Designing a minibinder against a CBS domain protein

The target is a CBS domain-containing protein from the Bacillaceae. Its binding site combines strands, the loop between them, and nearby helices and loops. The binder is a miniprotein of 65 residues.

The target's sequence is: MQAQDMMMHDVHRVNHTDSIRTVLAKLIHEEISGMPVTDQSGNIVAYISEEDIMRYIGKHKDFFVDSLYTVAVIPGDRHPFDERIEEVLDLNVMELADDSVLTASVETAGEEVAALLGKDEVKKLPVEKDGRLVGIISRGDVIRHIFHSKL

The starting binder's sequence is: QKRLPAEIHEVIVDEDLSPEDKKKYGVEATIELYDKDGNVLGEPSTYKIPKEDSYLIHTLRELAQ

Here is the predicted structure of the unmutated complex.
Amino acid sequence: MQAQDMMMHDVHRVNHTDSIRTVLAKLIHEEISGMPVTDQSGNIVAYISEEDIMRYIGKHKDFFVDSLYTVAVIPGDRHPFDERIEEVLDLNVMELADDSVLTASVETAGEEVAALLGKDEVKKLPVEKDGRLVGIISRGDVIRHIFHSKL
Amino acid sequence: QKRLPAEIHEVIVDEDLSPEDKKKYGVEATIELYDKDGNVLGEPSTYKIPKEDSYLIHTLRELAQ
């Protein structure tokens, strides 16, 4: 059993040149929490999620530039919340997306797919063939595929 | 022990990180401080900024301009 046997083929995505405005429109319209980012050839280059957007617009702690005897402060939020909301919309997706996204190949063994999705930080697992996005796997997809016939 | 306030003099942002560092970090920021009289304080401080700290990275890029 392989990743291609468990994956969903209808995968929403954005191009690496898209703005966060485009990302948010898709997340809201499709009622999804995240999606792969591809280059123009369809290669997976990152993953963008609601969490990434929340980290940008939410309240930030001050950053201290200090030595043993001196300190300077970069205020955590240089701009008020309303301005951060407007600012985020015009950012390129690659400024927020996770460019070290874990992926599976179509031939990845089912037990390895399960191991990857068992990690807390891995919400969804994009599936590639020769680098190109061809599917996506959730924990629910793995559970249903492996255990449905055994219940 | 009391820390004296300092001001940021210059920010340099380096995004050309090693392959190993790119797994964890988005930028490397080098920051120079100066005292109330405008004199540069000591050696620049260098920080590797986690890539998930996207707003801080954006802020540092703005300060480096």

All structures are computed, and each change is judged from a model's assessment of the interface, with nothing measured. Every variant is built on the best design so far and compared with it. Substitutions always refer to the binder.

What does E52Q do in the loop before the binder's second helix? The predicted effect is neutral, and the starting design stays. Glutamine rests against target Arg55 just as glutamate does, which suggests that this contact does not need a negative charge.

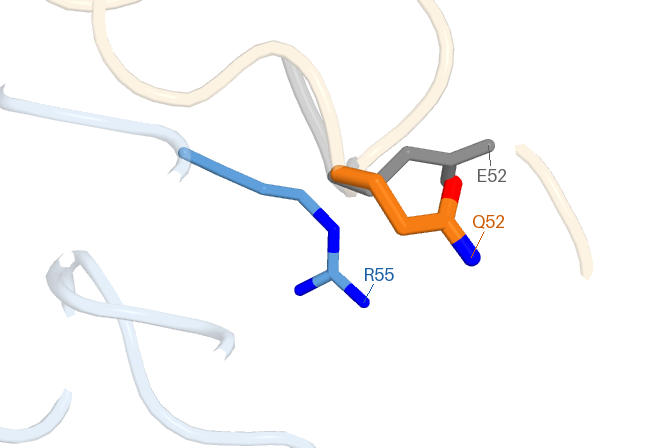
E52Q beside target Arg55, with the old side chain gray, the new one orange and target residues blue. These views use one predicted model apiece and draw its polar contacts as dashes; some don't hold up in repeat predictions, and the text doesn't count them.

How does R3H/I8R/K23Y fare, changing the binder's N-terminal loop, first strand and first helix? Its predicted effect is negative, so it is set aside. Binder Arg3 lies along target Tyr69, Thr70 and Val71 and forms a salt bridge with Asp66, but the shorter, mostly neutral histidine keeps none of this. Arg8 loses isoleucine's hydrophobic contact with target Ile74, while position 23 remains peripheral. Binder Leu4 and Ala6 also lose their backbone hydrogen bonds to target Val71, so the N-terminal segment seems to loosen as a whole.

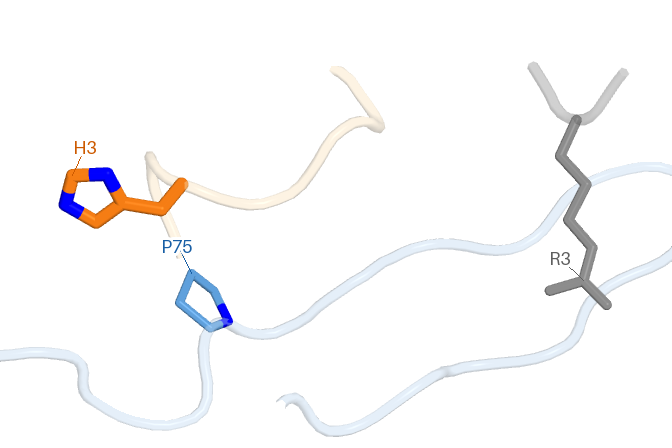
R3H with target Pro75, the old binder laid onto the new pose.

What follows from H58R, in the binder's second helix? The predicted effect is positive, and this becomes the best design so far. Histidine lies against target Tyr56 and hydrogen-bonds to Glu87. Arginine keeps the Tyr56 contact, reaches Leu91 and forms a salt bridge with Glu95, which binder Arg61 gives up. A long aliphatic stem with a positive tip appears to suit this mixture of hydrophobic and acidic neighbors.

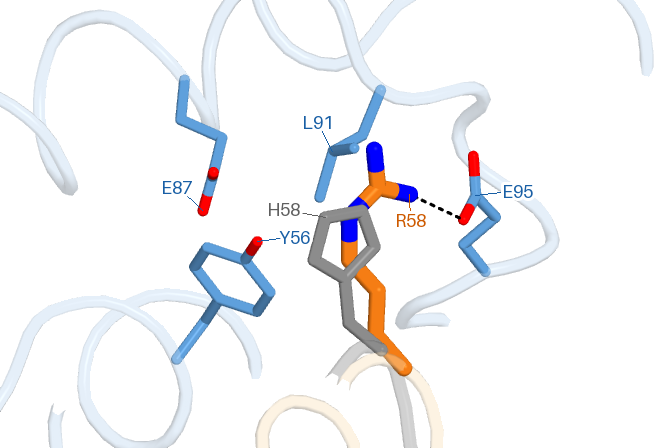
H58R among target Tyr56, Glu87, Leu91 and Glu95.

What about I31L, in the binder's second strand? Here the predicted effect is negative, and isoleucine stays. Both side chains touch target Val65, and binder Ala6 even gains a contact with target Thr70, so the contacts do not explain the result. The preference of strands for beta-branched residues may play a part.

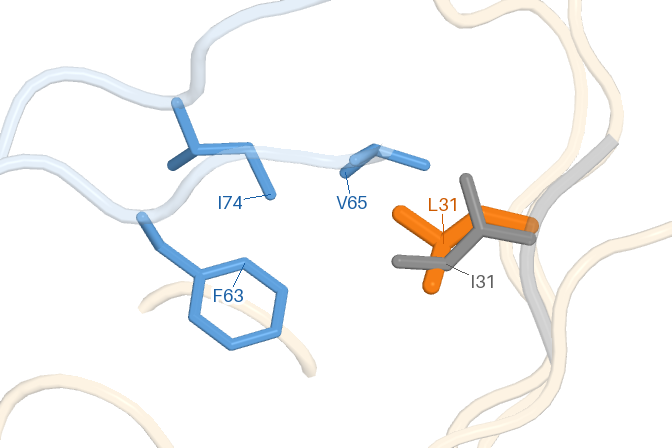
I31L near target Phe63, Val65 and Ile74.

How does L4K/L41F/L56P perform, altering two binder loops and the second helix? The variant has a negative predicted effect and is dropped. Lys4 lacks leucine's backbone hydrogen bonds to target Tyr69 and Val71, and Phe41 only grazes the target's Thr70, where leucine sat snugly. Pro56, a residue that often strains helices, touches target His60 instead of Phe63. Binder Tyr47 also loses target Val65 and Asp66. New contacts along the binder's strands evidently fail to compensate.

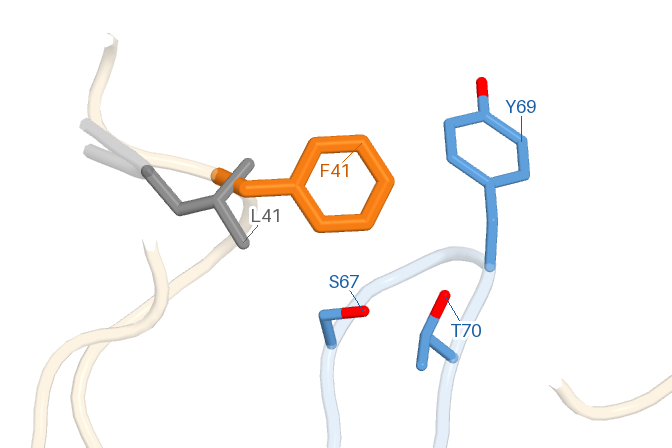
L41F beside target Ser67, Tyr69 and Thr70.

What happens with R3N/Y47I/Y55D/R58L, spread over the binder's N-terminal loop, third strand and second helix? The predicted effect is strongly negative, and the variant, which cannot be placed reliably on the target, is discarded. It removes the arginines that pair with target Asp66 and Glu95. It also removes binder Tyr47, which covers target Phe63 and Val65, and binder Tyr55, which nestles among target Tyr56, His60 and Arg84. Both tyrosines hydrogen-bond to target backbone as well. With so much changed, no single loss can be blamed.

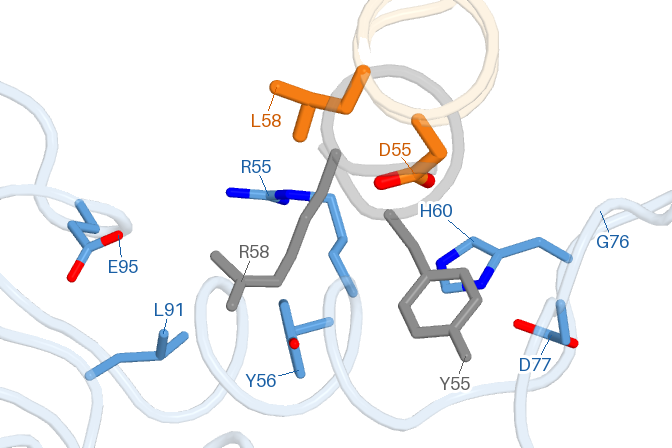
Y55D/R58L with target residues including Tyr56, His60, Leu91 and Glu95.

Where does R3V/L4E/Y47H lead, in the binder's N-terminal loop and third strand? It leads to a negative predicted effect and is not kept. Val3 still touches target Tyr69 and Thr70 but has no charge to offer Asp66. Glu4 keeps the backbone pairing with target Tyr69 and trades the one with Val71 for a hydrogen bond to Thr70. His47 retains target Phe63 but loses Val65 and the Asp66 backbone, perhaps because it lacks tyrosine's reach.

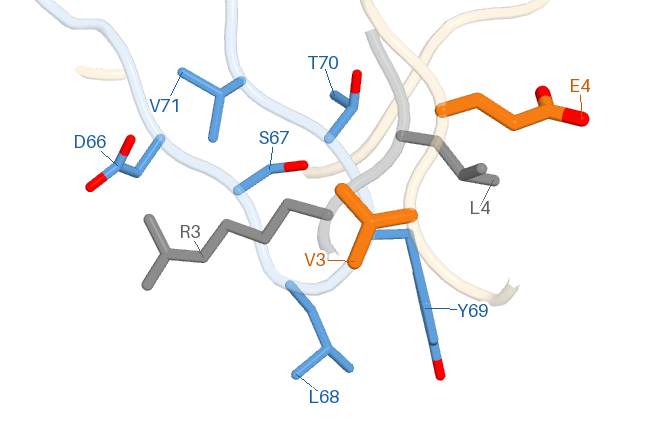
R3V/L4E along the target segment from Asp66 to Val71.

What comes of Y47M/K51Y/E52D, in the binder's third strand and the loop after it? A large negative effect is predicted, with no dependable binding geometry, and the variant is abandoned. Methionine has neither the ring nor the hydroxyl of binder Tyr47. Tyr51 cannot reproduce the salt bridge from binder Lys51 to target Asp98, and Asp52 shortens the side chain beside target Arg55. Any of these could contribute.

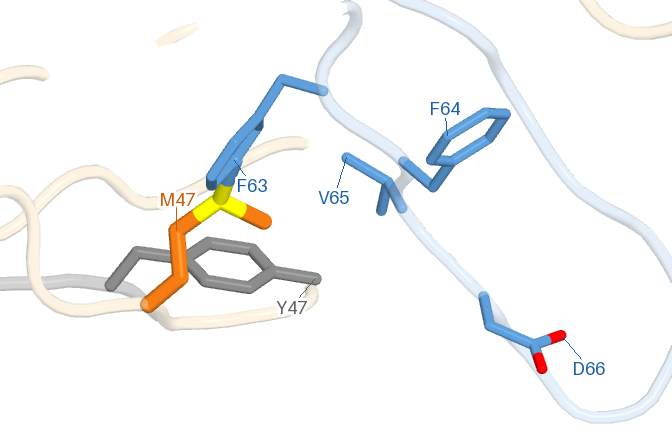
Y47M beside target Phe63, Phe64, Val65 and Asp66.

And A6P/K22P/E52K, in two binder loops and the first helix? The predicted effect is negative, leaving the best design so far unchanged. Binder Ala6 pairs with the backbone of target Val71, whereas proline, which has no amide hydrogen, loses that contact. Pro22 may disturb its helix. Lys52 still touches target Arg55, now with like charge, and binder Lys51 loses its salt bridge to target Asp98.

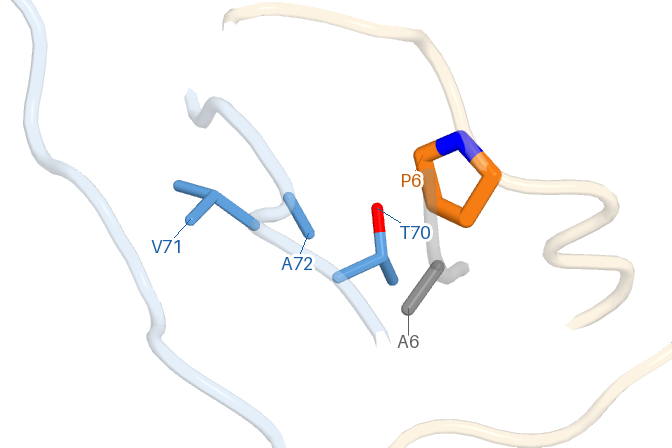
A6P next to target Thr70, Val71 and Ala72.

How does L4E/P5L/T46V/E62Y compare, changing the binder's N-terminal loop, third strand and second helix? This time the predicted effect is positive, and all four substitutions are carried forward. Glu4 preserves the backbone pairing with target Tyr69 and Val71, Leu5 stays marginal, and Val46 has no lasting target contact. Tyr62 replaces a salt bridge to target Arg78 with packing against it. Nearby, binder Tyr55 gains target Asp77, and binder Arg58 gains a hydrogen bond to target Tyr56. The helix may sit better, but no substitution can be credited alone. L4E also appears in an earlier losing variant, so its company matters.

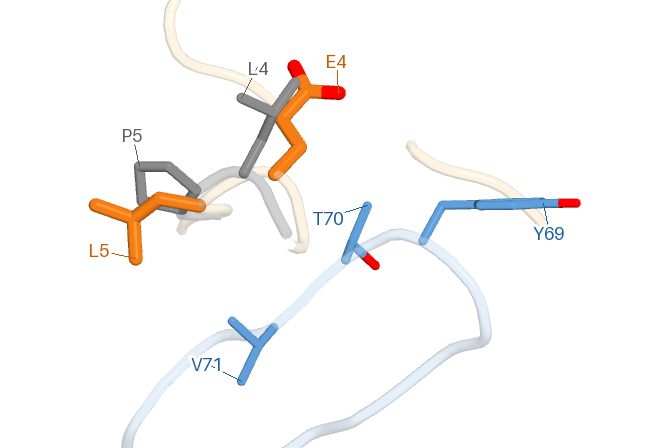
L4E/P5L alongside target Tyr69, Thr70 and Val71.

What is the result of E4K/Y55R/L56K, in the binder's N-terminal loop and second helix? The predicted effect is sharply negative, the binder's placement becomes uncertain, and the variant is rejected. Arg55 replaces the binder's ring beside target Tyr56, His60 and Arg84, while Lys56 puts a charge where leucine met target Phe63. Both plausibly suit these surroundings poorly, though the charge reversal at binder position 4 may also count.

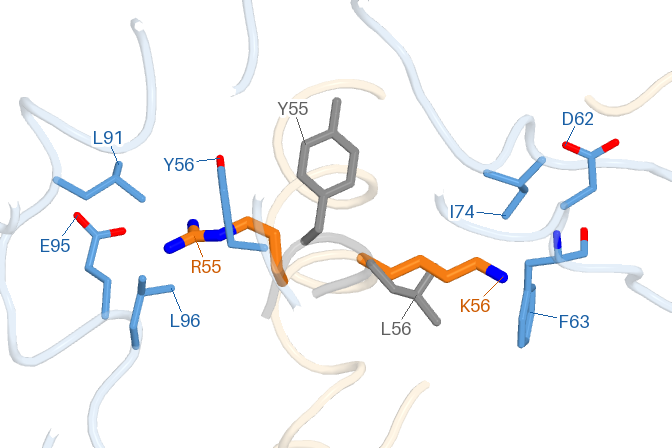
Y55R/L56K laid onto the earlier design's pose, with target residues including Tyr56, Phe63 and Ile74.

What does K22R bring to the binder's first helix? Its predicted effect is neutral, and lysine is retained. Both residues are positive and merely brush target Ser100, so little changes at the interface.

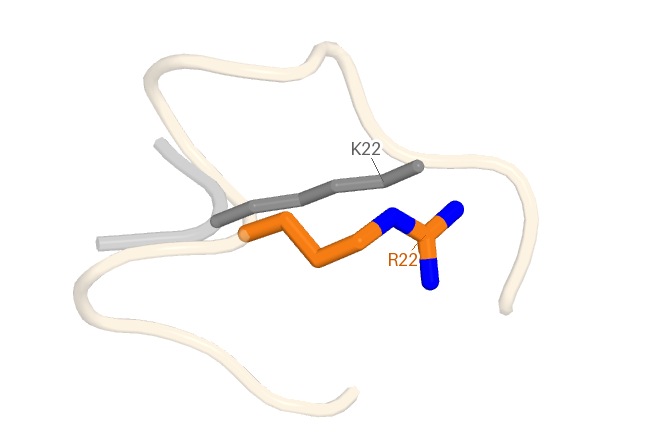
K22R, with no target residue close enough to be drawn.

How about D14N, in the binder's first strand? The predicted effect is again neutral, and aspartate stays. Neither residue has a persistent target contact, which probably explains why removing the charge matters so little.

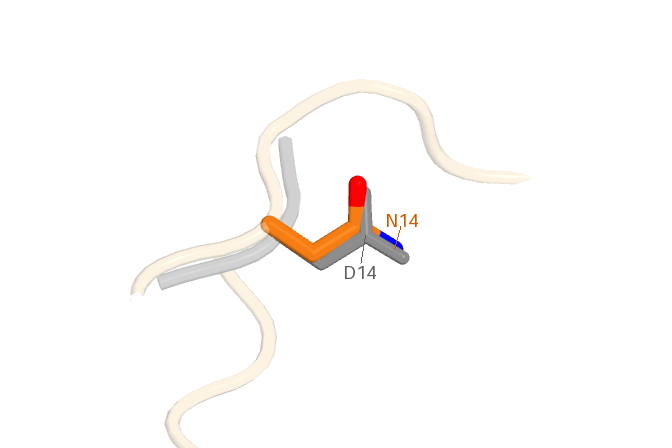
D14N, with no target residue near enough to show.

How does R3Y/A6D/R58Y turn out, in the binder's N-terminal loop and second helix? Its predicted effect is strongly negative, and it is set aside. Tyr3 and Asp6 hold no stable target contacts, binder Glu4 loses its backbone pairing, and binder Leu41 leaves target Thr70. Tyr58 still meets target Tyr56 but cannot form arginine's salt bridges, which in the best design so far reach both Glu87 and Glu95. Two separate anchors appear to weaken together.

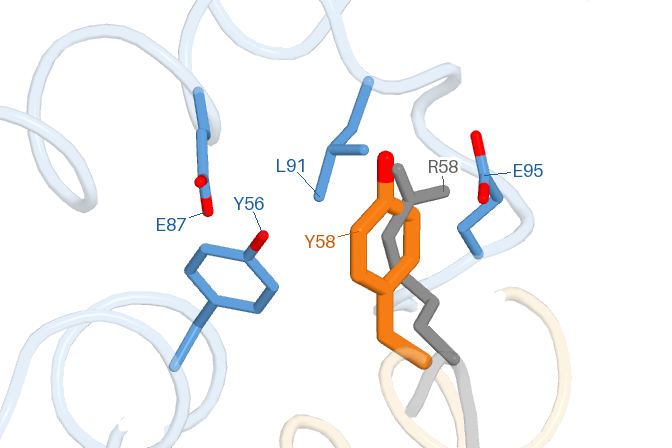
R58Y among target Tyr56, Glu87, Leu91 and Glu95.

What does E32Y/Y34R/L60I do in the binder's second strand and second helix? The predicted effect is positive, making this the best design so far. Positions 32 and 34 have no sustained target contact before or after, and position 60 only skims target Ile74. Binder Ser45 gains a hydrogen bond to the backbone of target Asp66. The substitutions may act through the binder's own fold, but their contacts do not account for the gain.

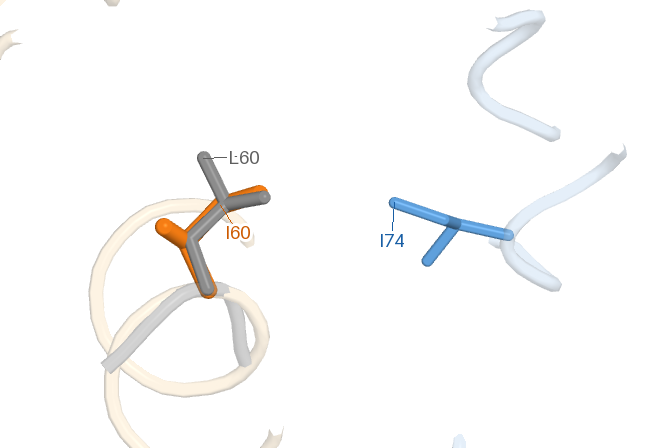
L60I near target Ile74.

What follows from L5D/S45A/Y47K/S54H, across the binder's N-terminal loop, third strand and second helix? The predicted effect is large and negative, so none is kept. Ala45 and Lys47 both lose hydrogen bonds to the backbone of target Asp66, and Lys47 also loses Val65 while still touching Phe63. Asp5 remains marginal. His54 gains packing and hydrogen bonds with target Glu95 and Leu96, although binder Arg58 loses target Leu91. The additions at the helix apparently cannot offset the losses.

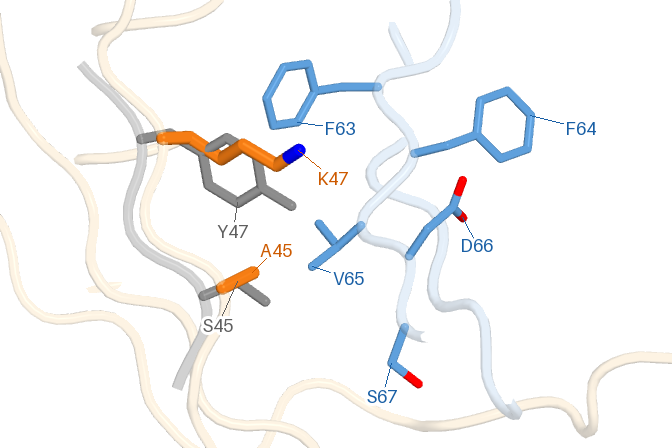
Y47K/S45A beside the target segment from Phe63 to Ser67.

How does K2E/L33Y/L56H/L63I fare, in the binder's N-terminal loop, second strand and second helix? A strongly negative effect is predicted, with no trustworthy arrangement of the complex, and the variant is dropped. Binder Lys2 is peripheral, but the three leucines supply hydrophobic contacts: Leu33 with target Val65 and Ala72, Leu56 with target Phe63, and Leu63 with target Ile74. A bulkier tyrosine, a polar histidine or a differently branched isoleucine could each upset that fit.

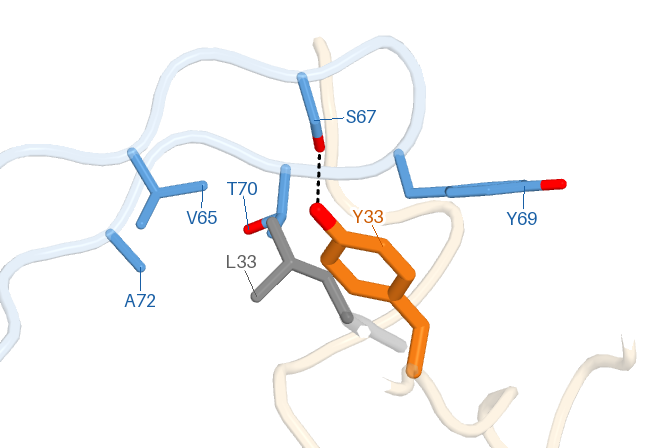
L33Y among target residues including Val65, Thr70 and Ala72.

What happens with E4W/Y47H/E52G/L56E, in two binder loops, the third strand and the second helix? The predicted effect is heavily negative, no reliable complex emerges, and the variant is discarded. Binder Tyr47 and Leu56 both cover target Phe63, so a smaller ring and an acid probably leave this patch poorly matched. Bulky Trp4 at the backbone pairing and flexible Gly52 beside target Arg55 may add to the damage.

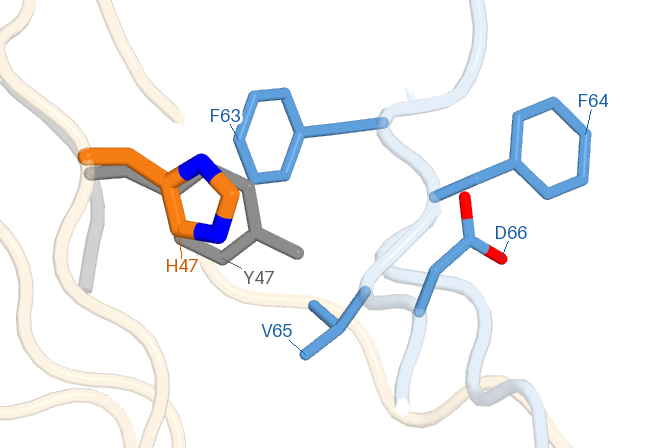
Y47H laid onto the earlier design's pose, beside target Phe63, Phe64, Val65 and Asp66.

The best design overall carries L4E/P5L/E32Y/Y34R/T46V/H58R/L60I/E62Y. It is predicted to be far better than the start, with a confidently modelled interface.

Its sequence is: QKRELAEIHEVIVDEDLSPEDKKKYGVEATIYLRDKDGNVLGEPSVYKIPKEDSYLIRTIRYLAQ

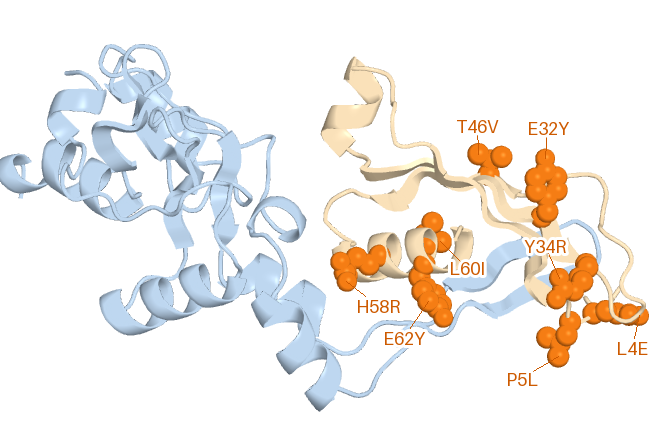
The final complex, with the target pale blue, the binder pale orange and side chains that differ from the start as orange spheres.

For this target, the predictions favor hydrophobic cover over Phe63, Val65, Ala72 and Ile74, supplied by binder Ile8, Ile31, Leu33, Tyr47, Ile49, Leu56 and Leu63. Shape seems to matter, since even leucine at position 31 is disfavored. Binder Tyr47 and Ser45 add hydrogen bonds to the backbone of target Asp66. Every variant replacing Tyr47 or Leu56 does worse, though always with other substitutions present.

They also favor positive side chains facing the target's acids: binder Arg3 at Asp66, binder Lys51 at Asp98 and Asp99, and binder Arg58 at Glu87 and Glu95. Arg58 is the only improvement isolated by a single substitution. Beside it, binder Tyr55 provides a ring among target Tyr56, His60 and Arg84, while binder residues 4 and 6 pair through their backbones with target Tyr69 and Val71.

Conservative changes at binder positions 14, 22 and 52 appear tolerated. The predictions argue against removing the paired positive charges, placing charges over the hydrophobic patch, stripping away Tyr47 or Tyr55, and putting proline where the backbone needs to donate a hydrogen bond.